# Designing an antibody Fv against UPF0352 protein SO_2176

The target is UPF0352 protein SO_2176, from Gammaproteobacteria.

Target sequence: MAIQSKYSNTQVESLIAEILVVLEKHKAPTDLSLMALGNCVTHLLERKVPSESRQAVAEQFAKALAQSVKSN

Starting Fv, with VH and VL each numbered sequentially: VH: QVQLVQSGAEVKKPGASVKVSCKVSGYLLMGLTTHWVRQAPGKGLEWMGGFDGLDGEAIYAQKFQGRVTMTEDTSTDTAYMELSSLRSEDTAVYYCATEEIFPLPQKPGSPWGQGTLVTVSS VL: QSVVTQPPSVSAAPGQKVTISCSGSSSNIGGYEVSWYQQLPGTAPKLLIYDNNKRASGIPDRFSGSKSGTSATLGITGLQTGDEADYYCGTWDDSLDAGVFGGGTKLTVL

Folding the sequences together gives this model.
């Protein structure tokens, strides 16, 4: 977002679209989709974040998600 | 919200090194990309590099490759930029600035530190 | 010299409109989002515009941004004396694998 991001919006949107195509191919209802996506996030945090920091980083991600669904 | 407080001004001789700190509060450093930007007196902004707090990896501008090291201490939420082999043309104000890594469709403002003046004089 | 160029200065009277251009190439502005920063004298830069045309929190709607091709534009209407500052565009450049800033534009309000 704010400083010089190395990822363009087109790059990010393209990846999102491909992920959503996978969910559509499985005919995944919303609950299954969120279950799958939530477990993907958990997996990435387990691989990238040291165990002593993992819960705190997960809480910051959850806060970001909550803020992103707010509307005026 | 996210606040960035940098270490104080420094005076160095040519050939020395300087390490500027940037303490982050209000957010975890591991959830941020931290950028370092400098500004020589009367000149514009110059991007030096960025450190991805999640991956623990840096990208340096080619001009500074080999002289700059960016690190982070997650136990104190403090980012560091070290510049070695200083020259008079490295005299500048050095800023840290952060960007959240996680998906935020809106983020009010991108915080910058207050700046750290580094003076290199013979 | 930056791979992204801005006019070195612009000026106008209070109440008028100015635009500040930011010219680059397909490796930077053409492929990546542009941000705009205001730097008041003696202060750190402050984000005005991100994602080409979105205002940062607390930025009044008389500040606007746009991007077309390899150029970006900051627009300021209803100029006030408090708008006197240096303005920078910033983006990513994939051939340099680096963030880049324009050279900056000094805005003078008469």
């Amino acid at each position: 977002m704010a400083i010089q991001s190395k990822y363009s919006n087109t790059q990010v949107e393209s990846l999102i679209a491909e992920i959503l195509v996978v969910l559509e191919k499985h005919k995944a209802p919303t609950d299954l989709s969120l279950m799958a996506l939530g477990n993907c996030v958990t997996h990435l945090l387990e691989r990238k974040v040291p165990s002593e920091s993992r819960q705190a980083v997960a809480e910051q991600f959850a806060k970001a998600l909550a803020q992103s669904v707010k509307s005026n | 919200q996210v606040q960035l407080v940098q270490s104080g001004a420094e005076v160095k001789k040519p050939g020395a090194s300087v390490k500027v700190s940037c303490k982050v509060s209000g957010y975890l450093l591991m959830g941020l990309t931290t950028h370092w930007v400098r500004q020589a007196p009367g000149k514009g902004l110059e991007w030096m590099g960025g450190f991805d707090g999640l991956d623990g990896e840096a990208i340096y501008a080619q001009k500074f490759q080999g002289r700059v090291t960016m690190t982070e201490d997650t136990s104190t939420d403090t980012a560091y930029m070290e510049l070695s082999s200083l020259r008079s043309e490295d005299t500048a104000v050095y800023y840290c600035a952060t960007e959240e890594i996680f998906p935020l469709p809106q983020k009010p403002g991108s915080p910058w530190g207050q700046g750290t003046l580094v003076t290199v004089s013979s | 010299q930056s791979v992204v160029t801005q006019p070195p200065s612009v000026s106008a009277a209070p109440g008028q409109k100015v635009t500040i251009s930011c010219s680059g190439s397909s490796s930077n502005i053409g492929g990546y989002e542009v941000s705009w920063y205001q730097q008041l004298p003696g202060t750190a830069p402050k984000l005005l515009i991100y994602d080409n045309n979105k205002r940062a929190s607390g930025i009044p709607d008389r500040f606007s941004g746009s991007k077309s091709g390899t150029s970006a534009t900051l627009g300021i209407t209803g100029l006030q004396t408090g708008d006197e500052a240096d303005y920078y565009c910033g983006t990513w450049d994939d051939s340099l694998d680096a963030g880049v800033f324009g050279g900056g534009t000094k805005l003078t309000v008469l």

Every structure and outcome here is a prediction; none comes from measurement.

## Around the target's N-terminal loop

The first variant combines VH D55L, VH T98K and VL Y50N. At the start, VH D55 forms a salt bridge with target K48, VH T98 grazes target I3, and the framework residue VL Y50 rests against target M1. Carrying these edits, the binder is predicted to attach far less firmly. No reliable pose emerges. Losing a salt bridge, adding a charge beside a hydrophobic residue and removing a ring could each contribute.

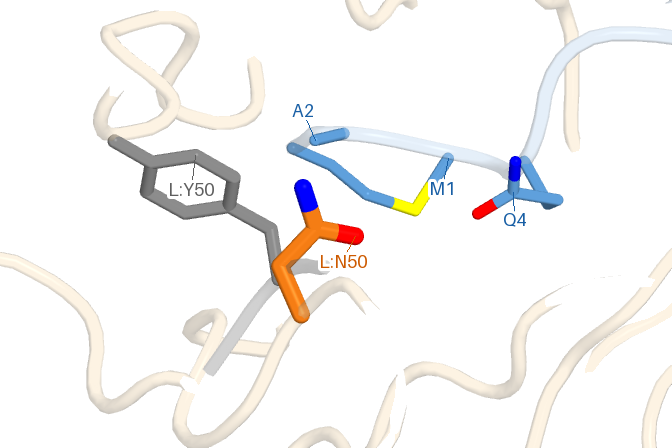
VL Y50N near target M1, A2 and Q4, with the old side chain gray, the new one orange and target residues blue. Dashes in these pictures mark polar contacts in a single prediction; some don't hold up in repeat predictions, and the text doesn't count them.

Next come VH H35F, VL Y50K and VL V100E, replacing residues that touch target I3, M1 and, lightly, Q4, respectively. Predicted affinity worsens. The complex is too uncertain to read contacts from, though the new charges may be hard to accommodate near this loop.

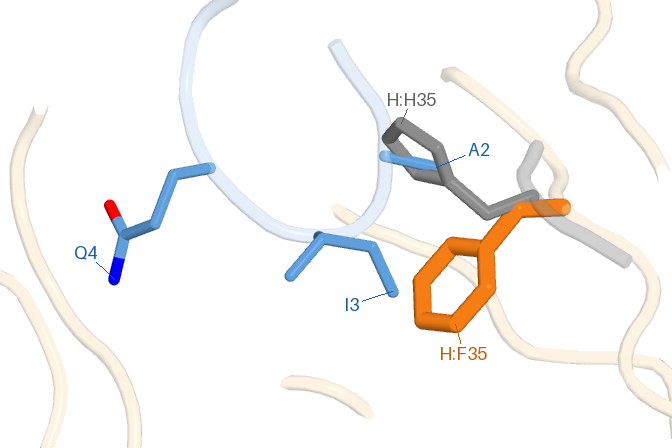
VH H35F near target A2, I3 and Q4.

Another variant makes VH Y27H, VL E33L and VL T91H. VH Y27 lies against target Q60, and VL T91 brushes target Q4. VL E33 contacts target S8 and N9 and hydrogen-bonds to the latter's backbone. If these edits go ahead, the starting design is expected to be the better binder by far. The pose is unresolved, but a leucine side chain cannot make that hydrogen bond, which is one plausible cost.

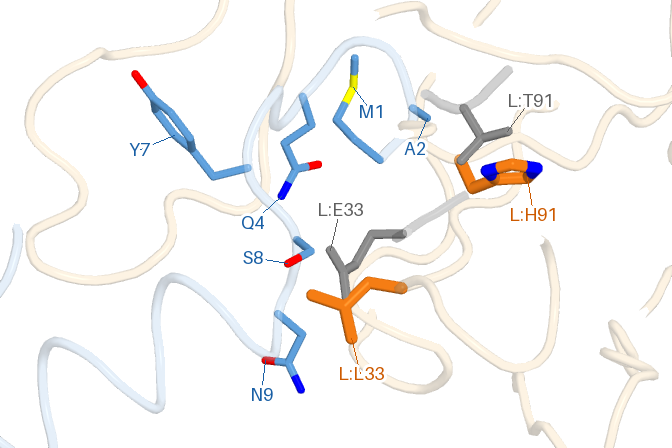
VL E33L and T91H near target Q4, Y7, S8 and N9.

VL Y50N now appears alone, removing the ring beside target M1. With this edit, the binder is predicted to hold far less firmly, and it has no dependable placement. This edit alone could therefore account for the first variant's loss, although its companions there may also be harmful.

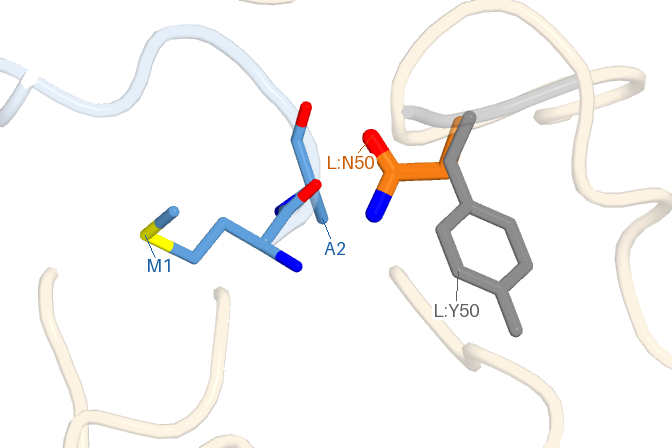
VL Y50N near target M1 and A2.

## CDR loops along the target's helices and N-terminal loop

VH Q106V changes a CDR-H3 residue that skims target Q67. Predicted affinity is about maintained, and the starting design stays. Valine meets target S68 and VH E99 meets target I3, while the VH D55 salt bridge and the VL Y50 contact disappear. Gains and losses may cancel.

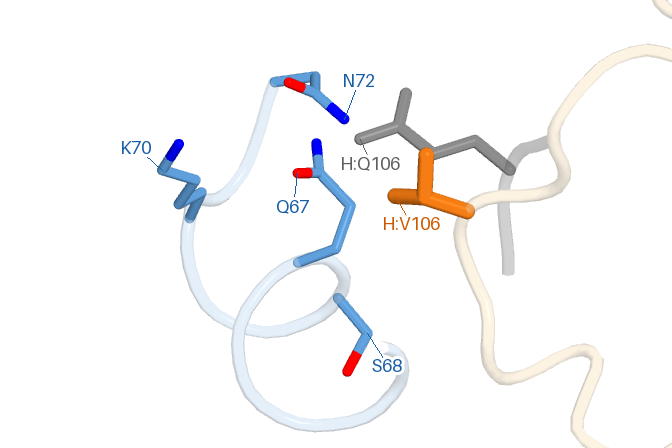
VH Q106V near target Q67 and S68.

VH M30L alters a CDR-H1 residue lying against target V49 and V57. If it goes ahead, the best design so far is expected to be roughly matched. Leucine keeps the hydrophobic contact with target V57, which may suffice. Elsewhere, VH S110 replaces VL Y50 against target M1. The edit is not kept.

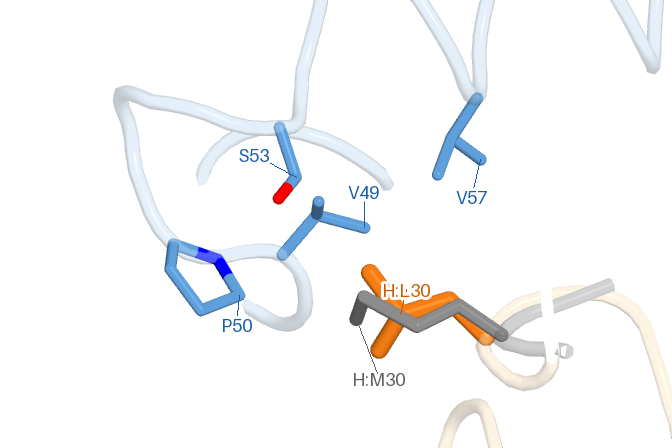
VH M30L near target V49, P50, S53 and V57.

The next variant combines VL G31V, Y32R and T91H. VL Y32 lies along target K6, Y7 and S8, while VL G31 and T91 graze target S8 and Q4, respectively. Carrying these edits, the binder is predicted to attach about as firmly, and they are set aside. Arginine retains target S8 and hydrogen-bonds to the target K6 backbone, perhaps compensating for the ring. The other two positions remain marginal, and contacts from VH L104 to target A64 and VL Y50 to target M1 lapse.

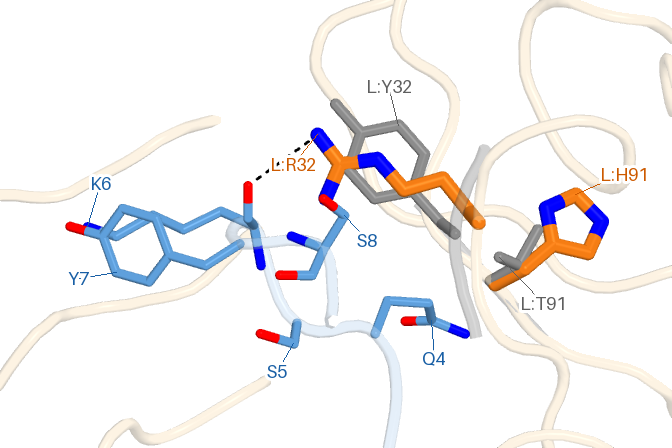
VL Y32R and T91H along target Q4 through S8.

VH M30E and P105G replace the methionine against target V49 and V57 and the proline against target S68. Computed affinity stays about level, and neither edit is adopted. Glutamate hydrogen-bonds to target S53 and still reaches V57, suggesting that this position tolerates a polar tip. Glycine makes no lasting contact. Again VH E99 gains target I3, while the VH D55 salt bridge and VL Y50 contact are lost.

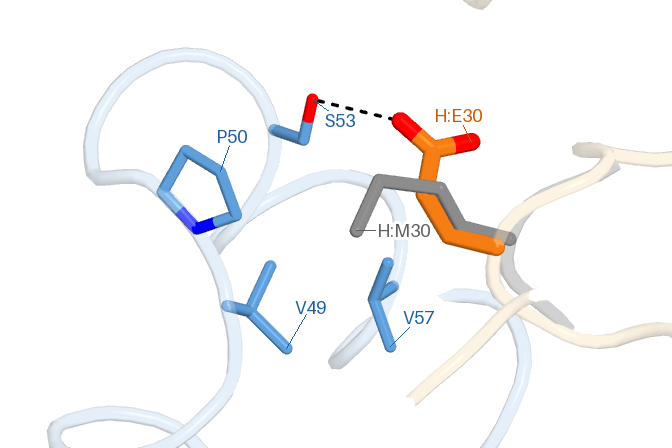
VH M30E near target V49, S53 and V57.

VH P103N changes a proline with no stable target contact. With this edit, the best design so far is predicted to be about equalled, so it stays. Asparagine makes no stable contact either. Once more VL Y50 leaves target M1 without an overall penalty, so that contact hardly explains the cost of VL Y50N. The tyrosine may instead support the Fv's own structure.

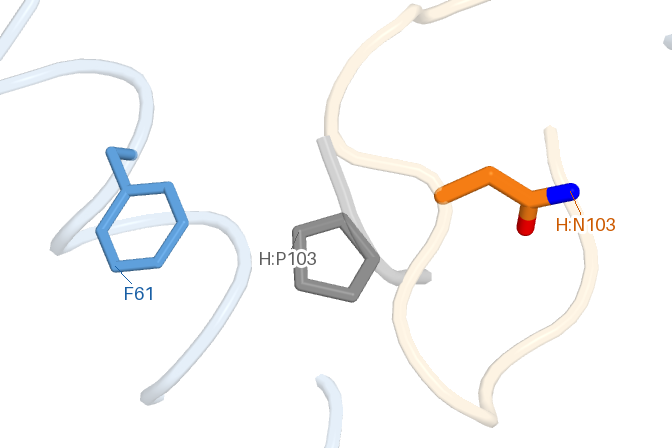
VH P103N with target F61.

VH G31T, VH P103N and VL G31T come together next. Neither VH position holds a steady contact beforehand, and VL G31 only brushes target S8. Carrying all three, the binder is predicted to attach more firmly, and it becomes the best design so far.

VH T31 now sits against target V57 and Q60, and VH Y27 gains a hydrogen bond to that glutamine. VH N103 and VL T31 merely graze target M1 and S8, while VH P105 and VL Y50 lose their contacts. Threonine filling empty space at VH 31 is the likeliest explanation, but no variant isolates it.

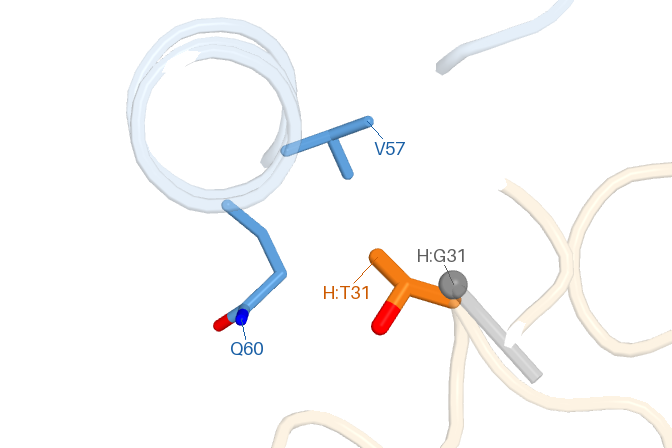
VH G31T near target V57 and Q60.

## Aromatic contacts in CDR-L3 and CDR-H3

On this new background come VH L54E, VL G90I and VL W92Y. VH L54 lightly touches target K48, V49 and V57, VL G90 grazes target Q4, and VL W92 spans target Q4, S5 and K6. Predicted affinity worsens sharply, and no trustworthy pose remains. A charge near valines, crowding where glycine was and a smaller ring are all possible causes.

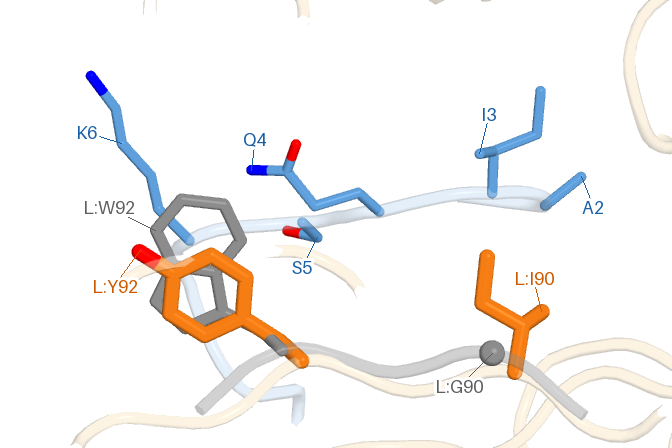
VL W92Y and G90I along target A2 through K6.

The next edits are VH Y27S, F102Y and Q106H. VH Y27 packs against and hydrogen-bonds to target Q60, VH F102 covers target V57, Q60 and F61, and VH Q106 currently meets target S68. If these go ahead, the best design so far is expected to remain the better binder. Serine keeps only the hydrogen bond, tyrosine keeps only target F61, and histidine retains target S68. Reduced packing around target V57 and Q60 probably matters, though the edits cannot be separated.

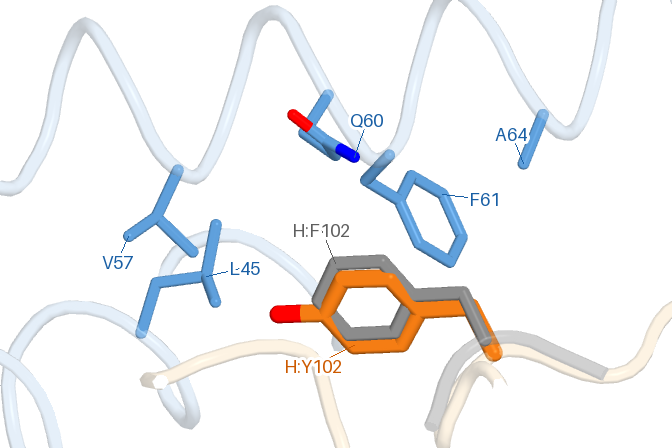
VH F102Y near target L45, V57, Q60, F61 and A64.

VH L104F enlarges a side chain resting on target A64 and L65. Carrying it, the binder is predicted to attach more firmly, and the edit is kept. Phenylalanine retains both contacts and also reaches target F61 and S68. Its broad ring probably covers this largely hydrophobic helix face more fully.

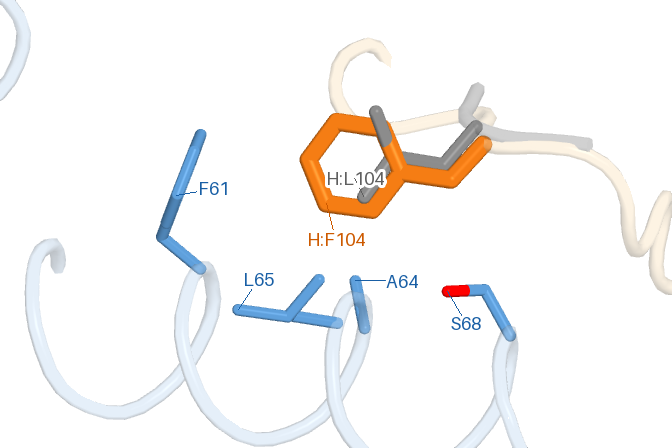
VH L104F near target F61, A64, L65 and S68.

## The CDR-H3 loop and its surroundings

VH P105G and G109K follow. In the current model, the proline again touches target S68, while the glycine has no regular target partner. Predicted affinity improves, and both edits are carried forward. Neither new residue makes a steady contact and VH M30 loses one with target P50, so contacts do not explain the gain. A change in loop shape or charge might.

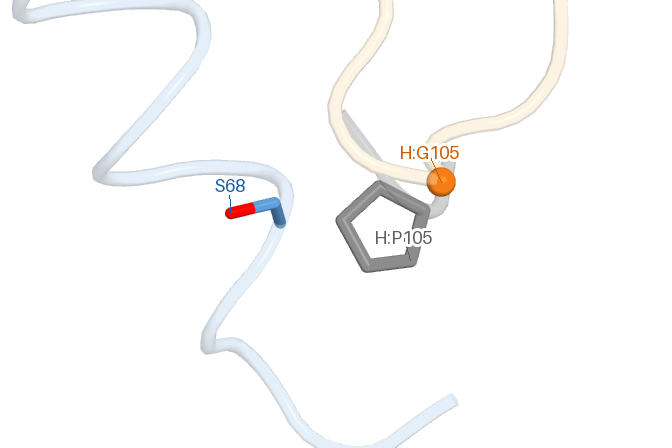
VH P105G near target S68.

VH N103P and F104L restore two starting residues. The asparagine grazes target M1, and the phenylalanine lies on target F61, A64 and L65. If both revert, the best design so far is predicted to be the better binder, so it stays. Leucine reaches the same residues, proline has no stable contact, and VH F102 loses target V57. The result fits a preference for phenylalanine at VH 104, although the proline may contribute.

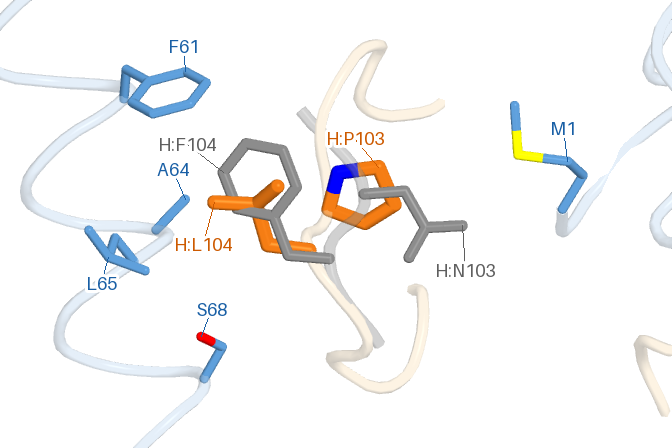
VH F104L and N103P with target M1, F61, A64, L65 and S68.

Another variant combines VH T31L, VH E99L and VL T31D. VH T31 contacts target V57 and Q60, and VL T31 skims target S8. VH E99 lies against target I3 and hydrogen-bonds to its backbone. With these edits, the binder is predicted to attach less firmly, and they are dropped.

Both residues numbered 31 keep their partners, while VH L99 touches target M1, I3 and Q4 without the hydrogen bond. VH A97, VL S35 and VL F101 gain contacts at the target's N-terminal tip, but VL Y32, E33 and W92 lose target Y7, S8 and Q4, respectively. Losing a polar anchor may let the target loop shift, though no edit is tested alone.

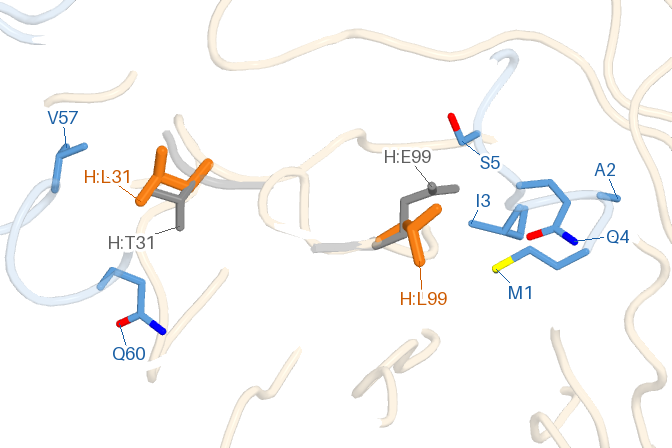
VH E99L and T31L with target M1, I3, Q4, V57 and Q60.

## The whole interface

The best design overall carries VH G31T, P103N, L104F, P105G and G109K, plus VL G31T. It is predicted to bind far better than the start, with a confidently modelled interface.

Final sequence: VH: QVQLVQSGAEVKKPGASVKVSCKVSGYLLMTLTTHWVRQAPGKGLEWMGGFDGLDGEAIYAQKFQGRVTMTEDTSTDTAYMELSSLRSEDTAVYYCATEEIFNFGQKPKSPWGQGTLVTVSS VL: QSVVTQPPSVSAAPGQKVTISCSGSSSNIGTYEVSWYQQLPGTAPKLLIYDNNKRASGIPDRFSGSKSGTSATLGITGLQTGDEADYYCGTWDDSLDAGVFGGGTKLTVL

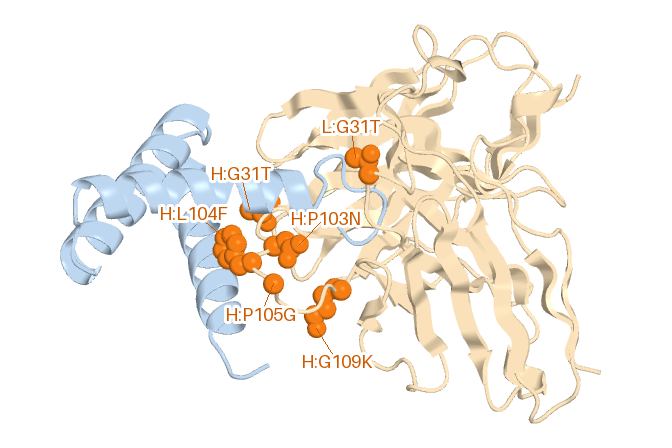
The final complex, with the target pale blue, the binder pale orange and side chains that differ from the start as orange spheres.

On the target's helical face, from V57 to L65, the predictions favor hydrophobic coverage by phenylalanines at VH 102 and 104, with the clearest evidence at 104. Less directly, they favor threonine at VH 31 and tyrosine at VH 27 beside target Q60. VH 30 and 106 appear more tolerant, and the salt bridge to target K48 seems dispensable.

Along the target's N-terminal loop, they favor polar side chains that hydrogen-bond to its backbone, namely VH E99 and VL E33, S35 and Y37, with packing from VH H35 and VL W92. They argue for keeping VL Y50 despite its lack of a final contact, and clearly against asparagine there. On the weaker evidence of combined edits, they also discourage swapping the backbone-binding glutamates for leucine, shrinking the aromatic side chains at VH 27 and VL 92, or adding charge at VH 54, VH 98 and VL 100.